The surface this nanobody covers is built from two helices, with neighbouring loop and strand residues along one side. It combines small and hydrophobic side chains with exposed backbone and several charges. The target is a Regulator of ribonuclease activity B domain-containing protein from Betaproteobacteria, possibly just one domain of it.

Target: MHRSGDDLTVKRDMDFAFLFPEEGRARAFERKAAAMGYEVDVSWFKEKRAWDVQCTIELVPTHVNVTRIEGELSAVAATEGGRPDGWGCVAQ

Starting nanobody: QVQLQESGGGLVQAGGSLRLSCAASGRTFSNFVMGWFRQAPGKEREFVTAIRWDTGRANYADSVKGRFTISRDNAKNTAYLQMNSLKPEDTAVYYCAGVNLDGYDPEDLYSYWGQGTQVTVSS

Predicted starting complex, target first:
């Protein structure tokens, strides 16, 4: 959580982004992440020329929680050739 | 190891309801995901829904959103799938599945599978 004034002790929707070189790989990751209980959105990221997969989950955004979730998703993304592209809080 | 056993399948008319249960036995984990997959004849197994054990947060395939609800009972180590407004296309073998997020294989996410329970929706 990067915005000033946000209460990091409150649950909020957090998104975790991953980039893939091919749509098929992005869709494979989408299926795995959805099966882990994440809400998932896949789109073409024109500026980076890559397939962007946004994984959303509600959590208290402490450094421990964010690190755990990013680690979980990154391990799965790597099996499909994806790389992390950051994370943030979805405005409520 | 965790063993998963589904129950509650059967034959139902279109528009009807069924409730599936998946009881987990053996070793239990706090950082666990339980889910349901289904496979119709001649089709690939597809994701239906999953629930995270620690938070109770659930996710649903688009084809079942608004009709199916997953829930959990931590005391019984059991997940439930309430299926409403059933359609003939929901006909499939439904498999309960699980994964311990503290020691899973990222290549093959779900490690624990039930035997399956048949759901048949007649028109």
């Amino acid at each position: 959580m990067h915005r000033s004034g946000d209460d990091l002790t409150v649950k909020r929707d957090m998104d975790f982004a991953f980039l893939f070189p091919e749509e098929g790989r992005a869709r494979a990751f989408e299926r795995k992440a959805a099966a882990m209980g994440y809400e998932v959105d896949v789109s073409w990221f024109k500026e980076k020329r890559a397939w962007d997969v946004q994984c959303t989950i509600e959590l208290v955004p402490t450094h421990v929680n964010v690190t755990r979730i990013e680690g979980e998703l990154s391990a799965v993304a790597a099996t499909e050739g994806g790389r992390p592209d950051g994370w943030g809080c979805v405005a409520q | 190891q965790v063993q998963l056993q589904e129950s509650g399948g059967g034959l139902v008319q279109a528009g009807g309801s069924l409730r599936l249960s998946c009881a987990a036995s053996g070793r239990t984990f706090s950082n666990f995901v339980m889910g349901w997959f289904r496979q119709a004849p001649g089709k690939e197994r597809e994701f239906v829904t999953a629930i995270r054990w620690d938070t109770g947060r659930a996710n649903y395939a688009d084809s079942v959103k608004g009709r199916f609800t997953i829930s959990r009972d931590n005391a019984k180590n059991t997940a439930y799938l309430q299926m409403n407004s059933l359609k003939p296309e929901d006909t499939a073998v439904y498999y309960c599945a699980g994964v311990n997020l503290d020691g899973y294989d990222p290549e093959d996410l779900y490690s624990y599978w039930g035997q399956g329970t048949q759901v048949t929706v007649s028109s």

Nothing here is measured in a laboratory: all structures and binding effects are computed predictions. Residues are numbered sequentially along each chain, without an antibody numbering scheme.

One target helix carries K32, A34, A35 and M36 and leads into a loop at G37 and Y38. The other carries R68, E72, A75, V76 and T79, while E39, I57 and E58 lie on strands. Every mutation is in the nanobody, and each variant is compared with the parent sequence, meaning the best design so far.

## Variant 1

Q: V33 in CDR1 rests against target M36, and L101 in CDR3 against target E72. N31 in CDR1 grazes target R68 and E72, and D54 in CDR2 grazes R68. What does N31D/V33P/D54P/L101F do?

A: It is predicted to weaken binding and is dropped. The variant cannot be placed reliably on the target. Two prolines could distort the loops, but no single mutation can be blamed.

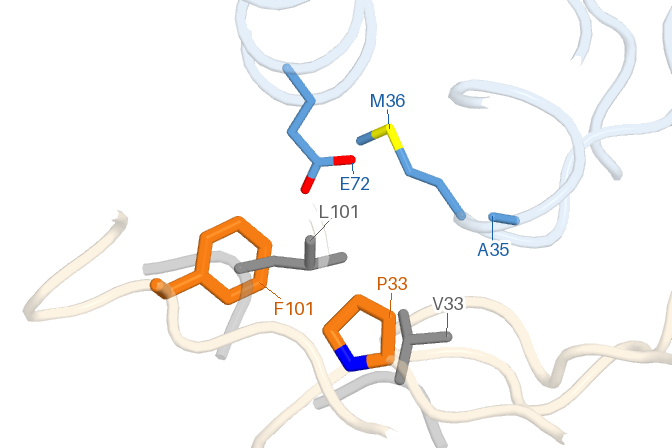
L101F and V33P are overlaid on the earlier pose near target A35, M36 and E72, with old side chains gray, new ones orange and target residues blue. Only one of the repeated predictions is pictured each time, with dashes for its possible hydrogen bonds; a bond that most other predictions lack is treated as absent in the text.

## Variant 2

Q: P106 in CDR3 lies against target A75 and V76, and its backbone hydrogen-bonds to target K32. How does P106G fare?

A: The mutation is predicted to be neutral, so the parent sequence stays. Glycine only brushes target T79, and two other CDR3 contacts disappear. Meanwhile the nanobody's R52 gains contacts with target M36 and Y38, and its R57 with target I57, which may offset the losses.

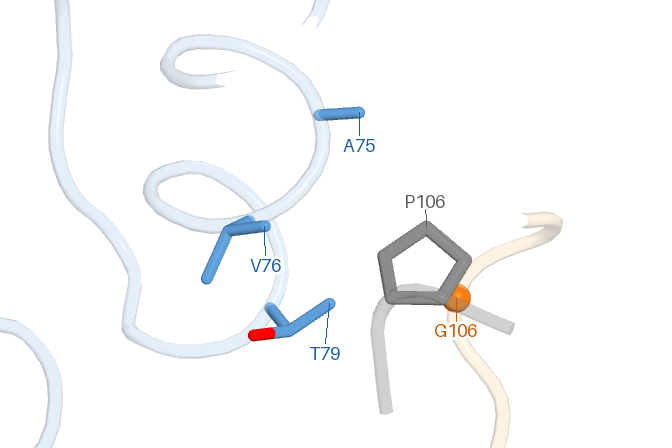
P106G is shown with target A75, V76 and T79.

## Variant 3

Q: N59 in CDR2 hydrogen-bonds to the backbone of target A34 and Y38 and touches G37. What follows from N59S?

A: Binding is predicted to strengthen, and N59S enters the parent sequence. Serine gives up the Y38 bond but keeps the A34 bond and fits against both A34 and G37. A shorter polar side chain probably suits a spot where the target's backbone is so close.

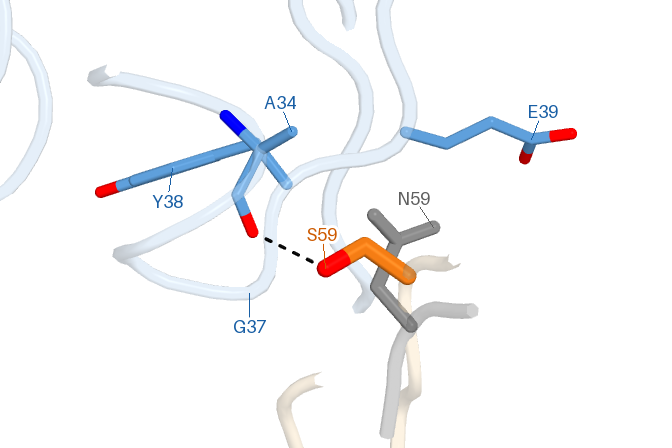
N59S is shown with target A34, G37, Y38 and E39.

## Variant 4

Q: R52 in CDR2 forms a salt bridge with target E72, hydrogen-bonds to Y38 and the M36 backbone, and leans on I57. What is the effect of R52T?

A: It is predicted to destabilize the complex severely and is not kept. No dependable pose emerges. Threonine has neither arginine's reach nor its charge, so it presumably cannot link these separate parts of the target.

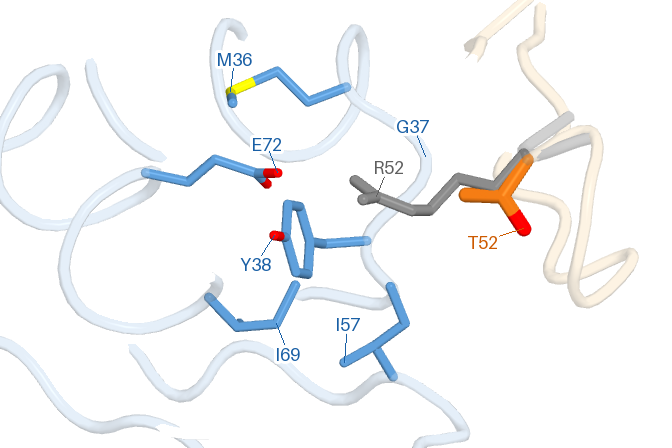
R52T is overlaid on the earlier pose near target M36, Y38, I57 and E72.

## Variant 5

Q: The nanobody's L101 sits against target E72. What happens with L101F alone?

A: This mutation is predicted to be highly damaging, and leucine stays. The variant's position on the target is uncertain. A rigid ring may not fit where leucine does, although the one known contact hardly explains so large an effect.

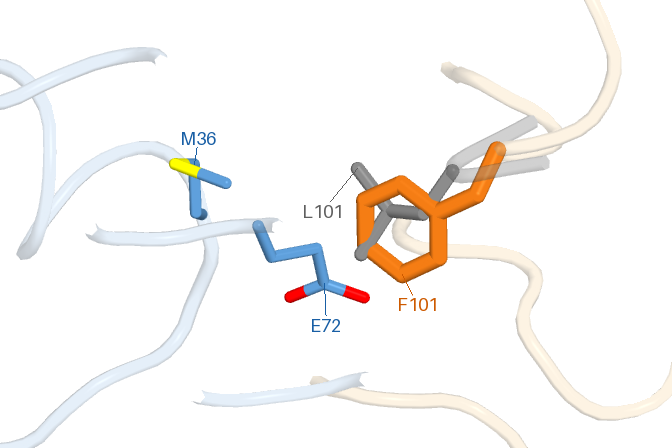
L101F is overlaid on the earlier pose near target M36 and E72.

## Variant 6

Q: In CDR2, A50 lightly touches target A34, A35 and G37, and R57 now forms a salt bridge with target D13. L101 still meets target E72. How does A50L/R57Y/L101R compare?

A: Binding is predicted to weaken greatly, and the variant is set aside without a credible pose. Leucine may crowd position 50, tyrosine cannot form the salt bridge, and L101 is replaced again. These effects cannot be separated, but offering E72 a positive partner does not save the combination.

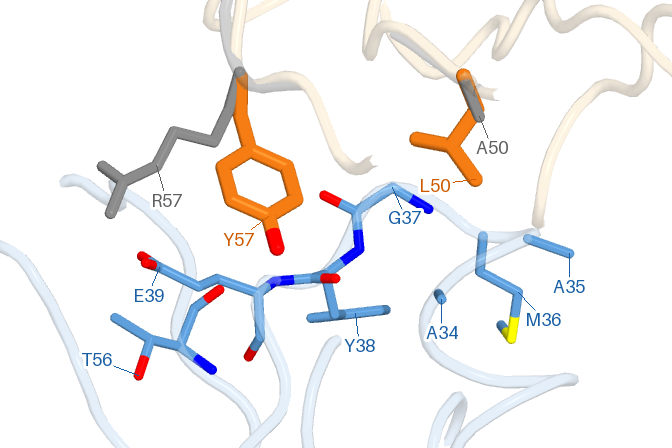
R57Y and A50L are overlaid on the earlier pose near target A34, A35, G37 and E39.

## Variant 7

Q: Y104 in CDR3 hydrogen-bonds to the backbone of target E72 and rests on V76. What does removing its hydroxyl with Y104F do?

A: The change is predicted to be beneficial and is carried forward. Phenylalanine lies against both E72 and V76. Elsewhere, the nanobody's N31 gains a hydrogen bond to E72 and its P106 reaches target T79. The ring seems to matter more than the hydroxyl, perhaps because it settles better on the helix without a polar group to satisfy.

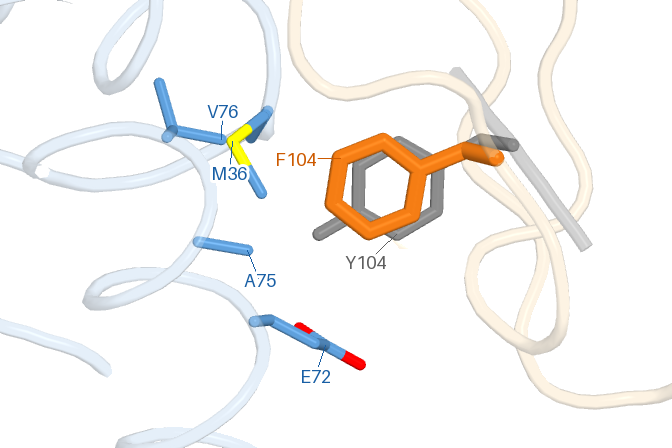
Y104F is shown with target M36, E72, A75 and V76.

## Variant 8

Q: With F104 in place, the nanobody's L101 continues to touch target E72. What comes of L101H?

A: It is predicted to be strongly deleterious, leaving the parent sequence unchanged. No trustworthy arrangement of the complex is found. A polar ring fares as poorly as the nonpolar one, which suggests that leucine's shape matters, whether to the interface or to CDR3 itself.

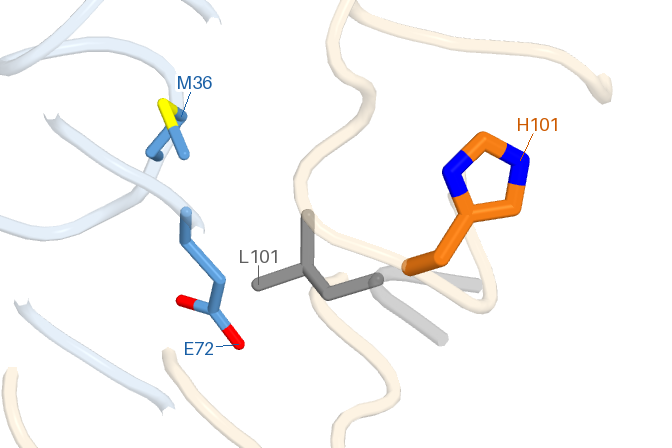
L101H is overlaid on the earlier pose near target M36 and E72.

## Variant 9

Q: R52 links target M36, Y38, I57 and E72, despite lying near the like-charged R68. A58 in CDR2 skims target G37, while L101 and E107 in CDR3 touch target E72 and T79, respectively. What about R52I/A58R/L101P/E107F?

A: A large loss of binding is predicted, and the variant is discarded. Its pose is unresolved. Replacing R52 and L101 fits the earlier single-mutation results, but the share of each of the four changes is unknown.

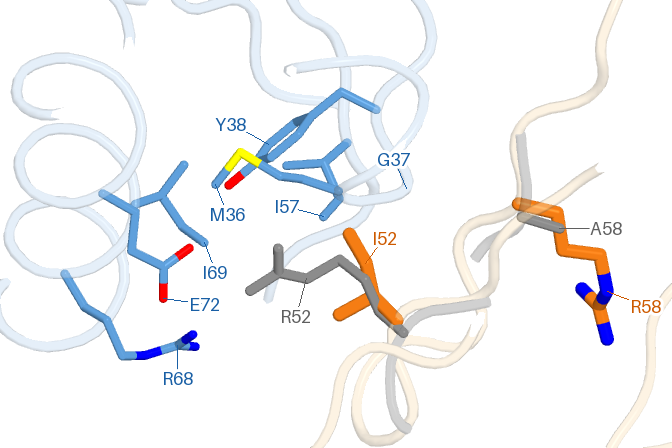
R52I and A58R are overlaid on the earlier pose near target M36, G37, Y38 and E72.

## Variant 10

Q: D108 in CDR3 makes no lasting contact with the target. Does D108N matter?

A: The mutation is predicted to be tolerated, with no real gain, and is not adopted. Asparagine also stays clear of the target, so the charge here probably contributes little.

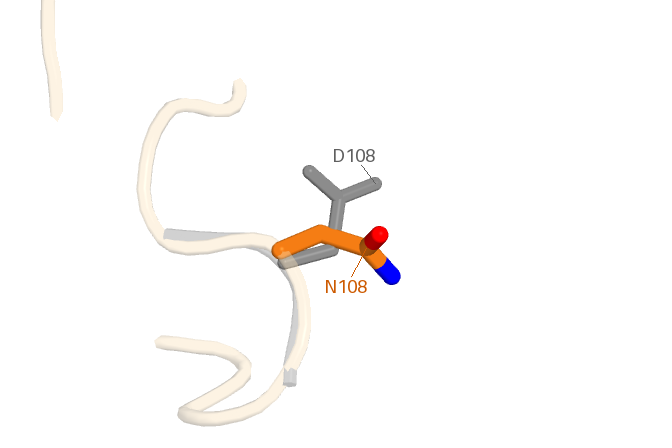
D108N is shown, with no target residue near enough to draw.

## Variant 11

Q: The nanobody's E107 touches target T79. What does shortening it with E107D do?

A: Predicted binding is essentially unchanged, and the parent sequence stands. Aspartate keeps both the charge and the T79 contact, so the extra length appears unnecessary.

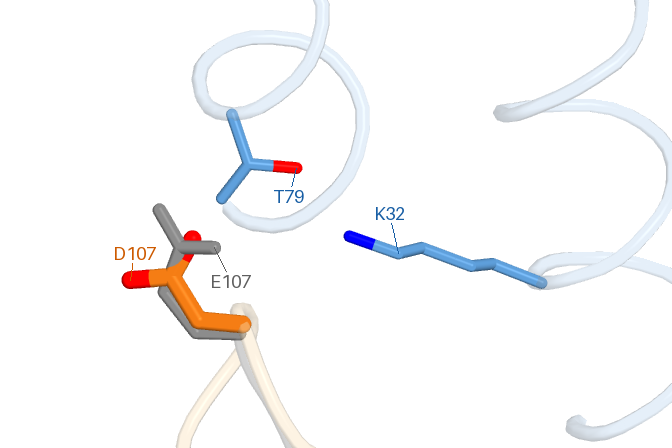
E107D is shown with target K32 and T79.

## Variant 12

Q: The nanobody's N31 now hydrogen-bonds to target R68 and E72. Its A58 skims target G37, and its E107 touches T79. How does N31L/A58T/E107D fare?

A: The combination is predicted to be deleterious and is not retained. L31 rests on R68 but cannot make either hydrogen bond, while T58 and D107 keep their predecessors' contacts. The lost bonds are a plausible cause in this setting, though N31L is not tested alone.

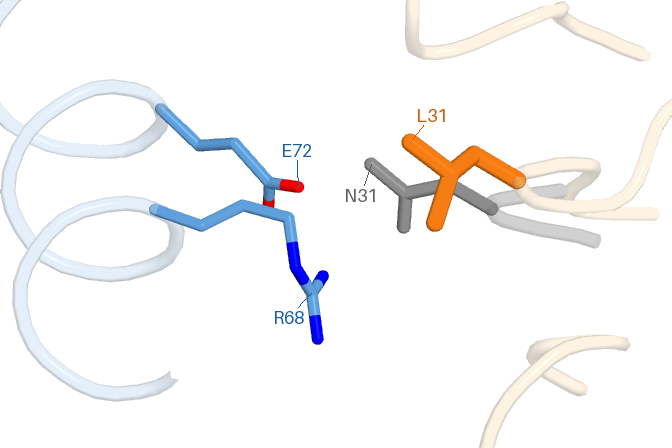
N31L is shown with target R68 and E72.

## Variant 13

Q: L109 in CDR3 nestles against target K32 and M36. What is the result of L109Y?

A: It is predicted to destabilize the complex, so leucine remains. Tyrosine keeps M36 and adds a hydrogen bond to target E72, but loses K32. The nanobody's N31, R57 and P106 also lose contacts with target E72, E39 and T79, respectively. The larger ring may shift the interface at a cost that one new bond cannot repay.

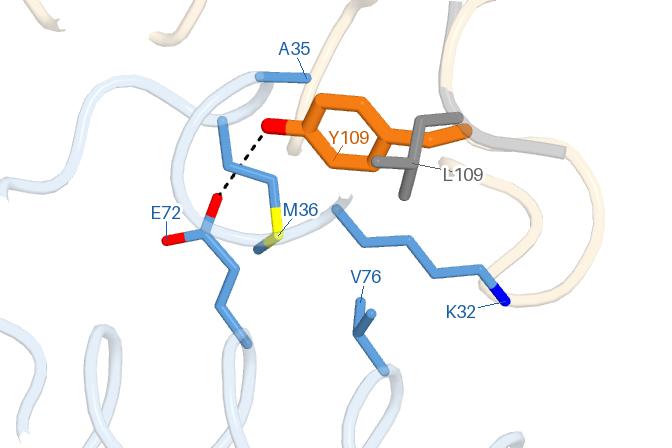
L109Y is shown with target K32, A35, M36, E72 and V76.

## Variant 14

Q: Starting again from L109 against target K32 and M36, what does L109K do?

A: It is predicted to weaken binding sharply and is left behind. The variant has no convincing placement. Lysine would put a positive charge beside target K32 and the nonpolar M36. Together with the tyrosine result, this points to a preference for a compact hydrophobic side chain.

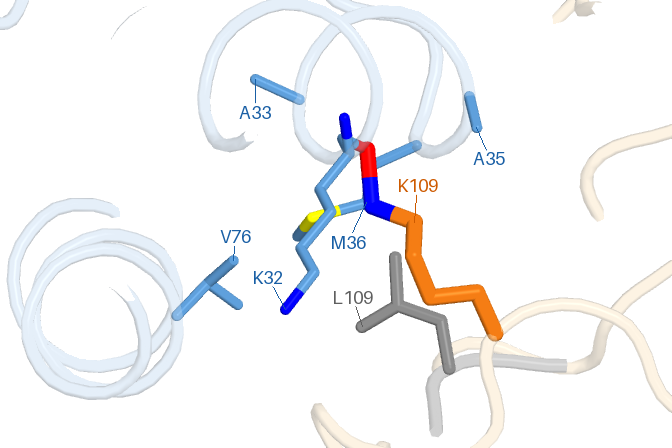
L109K is overlaid near target K32, A35, M36 and V76.

## Variant 15

Q: The nanobody's R57 forms salt bridges with target D13 and E39 and touches target I57. Its E107 meets target T79, and its D108 has no steady partner. What does R57S/E107D/D108N bring?

A: The set is predicted to be advantageous, and all three mutations join the parent sequence. S57 loses the salt bridges but still touches I57 and hydrogen-bonds to the backbone of target G37. D107 keeps T79, and N108 remains free. Since the latter two changes are neutral individually, R57S is the likeliest contributor, though it is not isolated. Exposed salt bridges often add little, because water competes for the charges.

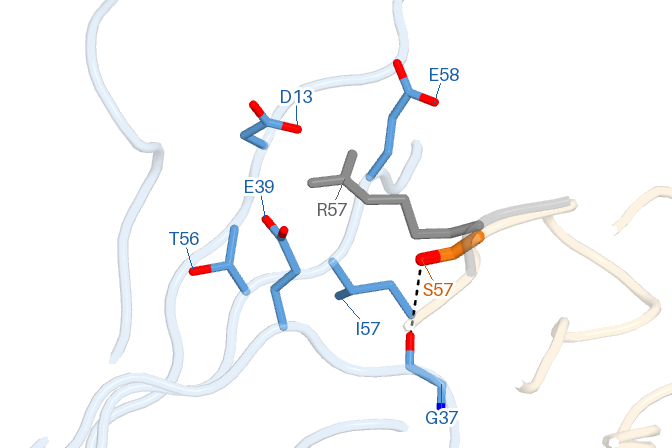
R57S is shown with target D13, G37, E39 and I57.

## Variant 16

Q: The nanobody's N31 hydrogen-bonds to target R68 and E72, and its A58 skims target G37. F32 in CDR1 and G103 in CDR3 have no steady target contact. What happens with N31L/F32L/A58T/G103D?

A: These mutations are predicted to stabilize the complex, and all four are carried forward. L31 and D103 make no steady contact, L32 grazes target M36, R68 and E72, and T58 grazes G37 and E39. The nanobody's D54 now leans on R68, while S57 loses its G37 bond and L101 loses M36 and E72.

The contacts do not readily explain the gain. N31L and A58T also appear in the weaker variant 12, so their effect may depend on the surrounding sequence or be outweighed here.

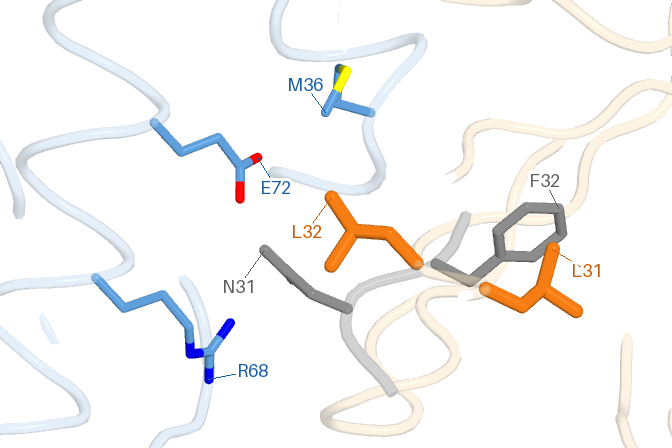
N31L and F32L are shown near target M36, R68 and E72, with the old nanobody overlaid on the new pose.

## Variant 17

Q: The nanobody's V33 rests against target M36. What is the effect of V33Y?

A: The prediction is a much weaker complex, and valine is kept. Tyrosine still touches M36, but the nanobody's D54 loses target R68, and both P106 and D107 lose target T79. The bulky ring probably pushes the partners out of their close fit.

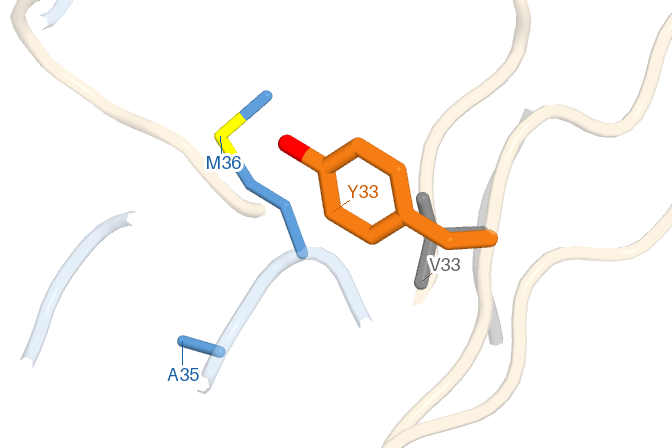
V33Y is shown with target A35 and M36.

## Variant 18

Q: The nanobody's S59 hydrogen-bonds to the backbone of target A34 and touches G37, and its D107 meets target T79. W53 in CDR2 and N108 have no steady partners. How does W53I/S59N/D107Y/N108D compare?

A: It is predicted to be very damaging and is not adopted. All four positions keep the same contacts, or lack of them, so the interface offers no clear explanation. Undoing the beneficial N59S may contribute, and W53 may support its loop, but neither is tested separately here.

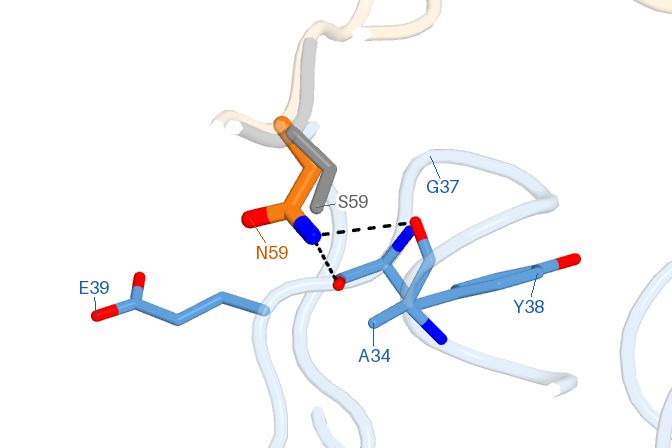
S59N is shown with target A34, G37, Y38 and E39.

## What the target asks of a binder

The best design is variant 16, which carries N31L/F32L/R57S/A58T/N59S/G103D/Y104F/E107D/D108N. It has a confidently modelled interface and is predicted to bind far more strongly than the starting nanobody.

Final nanobody: QVQLQESGGGLVQAGGSLRLSCAASGRTFSLLVMGWFRQAPGKEREFVTAIRWDTGSTSYADSVKGRFTISRDNAKNTAYLQMNSLKPEDTAVYYCAGVNLDDFDPDNLYSYWGQGTQVTVSS

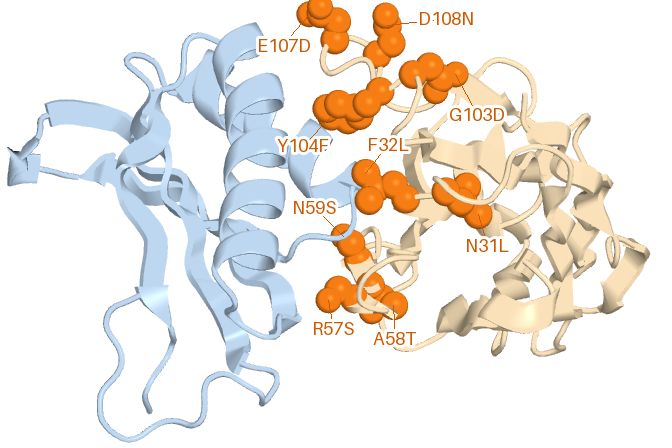
The whole final complex is shown with the target pale blue, the nanobody pale orange and side chains that differ from the start as orange spheres.

The predictions favor closely fitted hydrophobic side chains around target M36: valine at nanobody position 33, phenylalanine at 104 and leucine at 109. Framework F47 and CDR3 Y110 cover the neighbouring alanines, though neither is varied. P106 and D107 reach the helix around target T79, where glycine at 106 and either acidic residue at 107 are tolerated.

In CDR2, the predictions favor arginine at 52, which ties together target M36, Y38, I57 and E72, with D54 nearby forming a salt bridge to target R68. Serine suits position 59 beside the target backbone and, less certainly, position 57. Leucine is favored at 101 even though it has no steady target contact in the final model.

The changes to avoid are shortening R52, placing rings at 33 or 101, and introducing tyrosine or lysine at 109. On this surface, a snug fit appears to count for more in predicted binding than an extra hydrogen bond or salt bridge.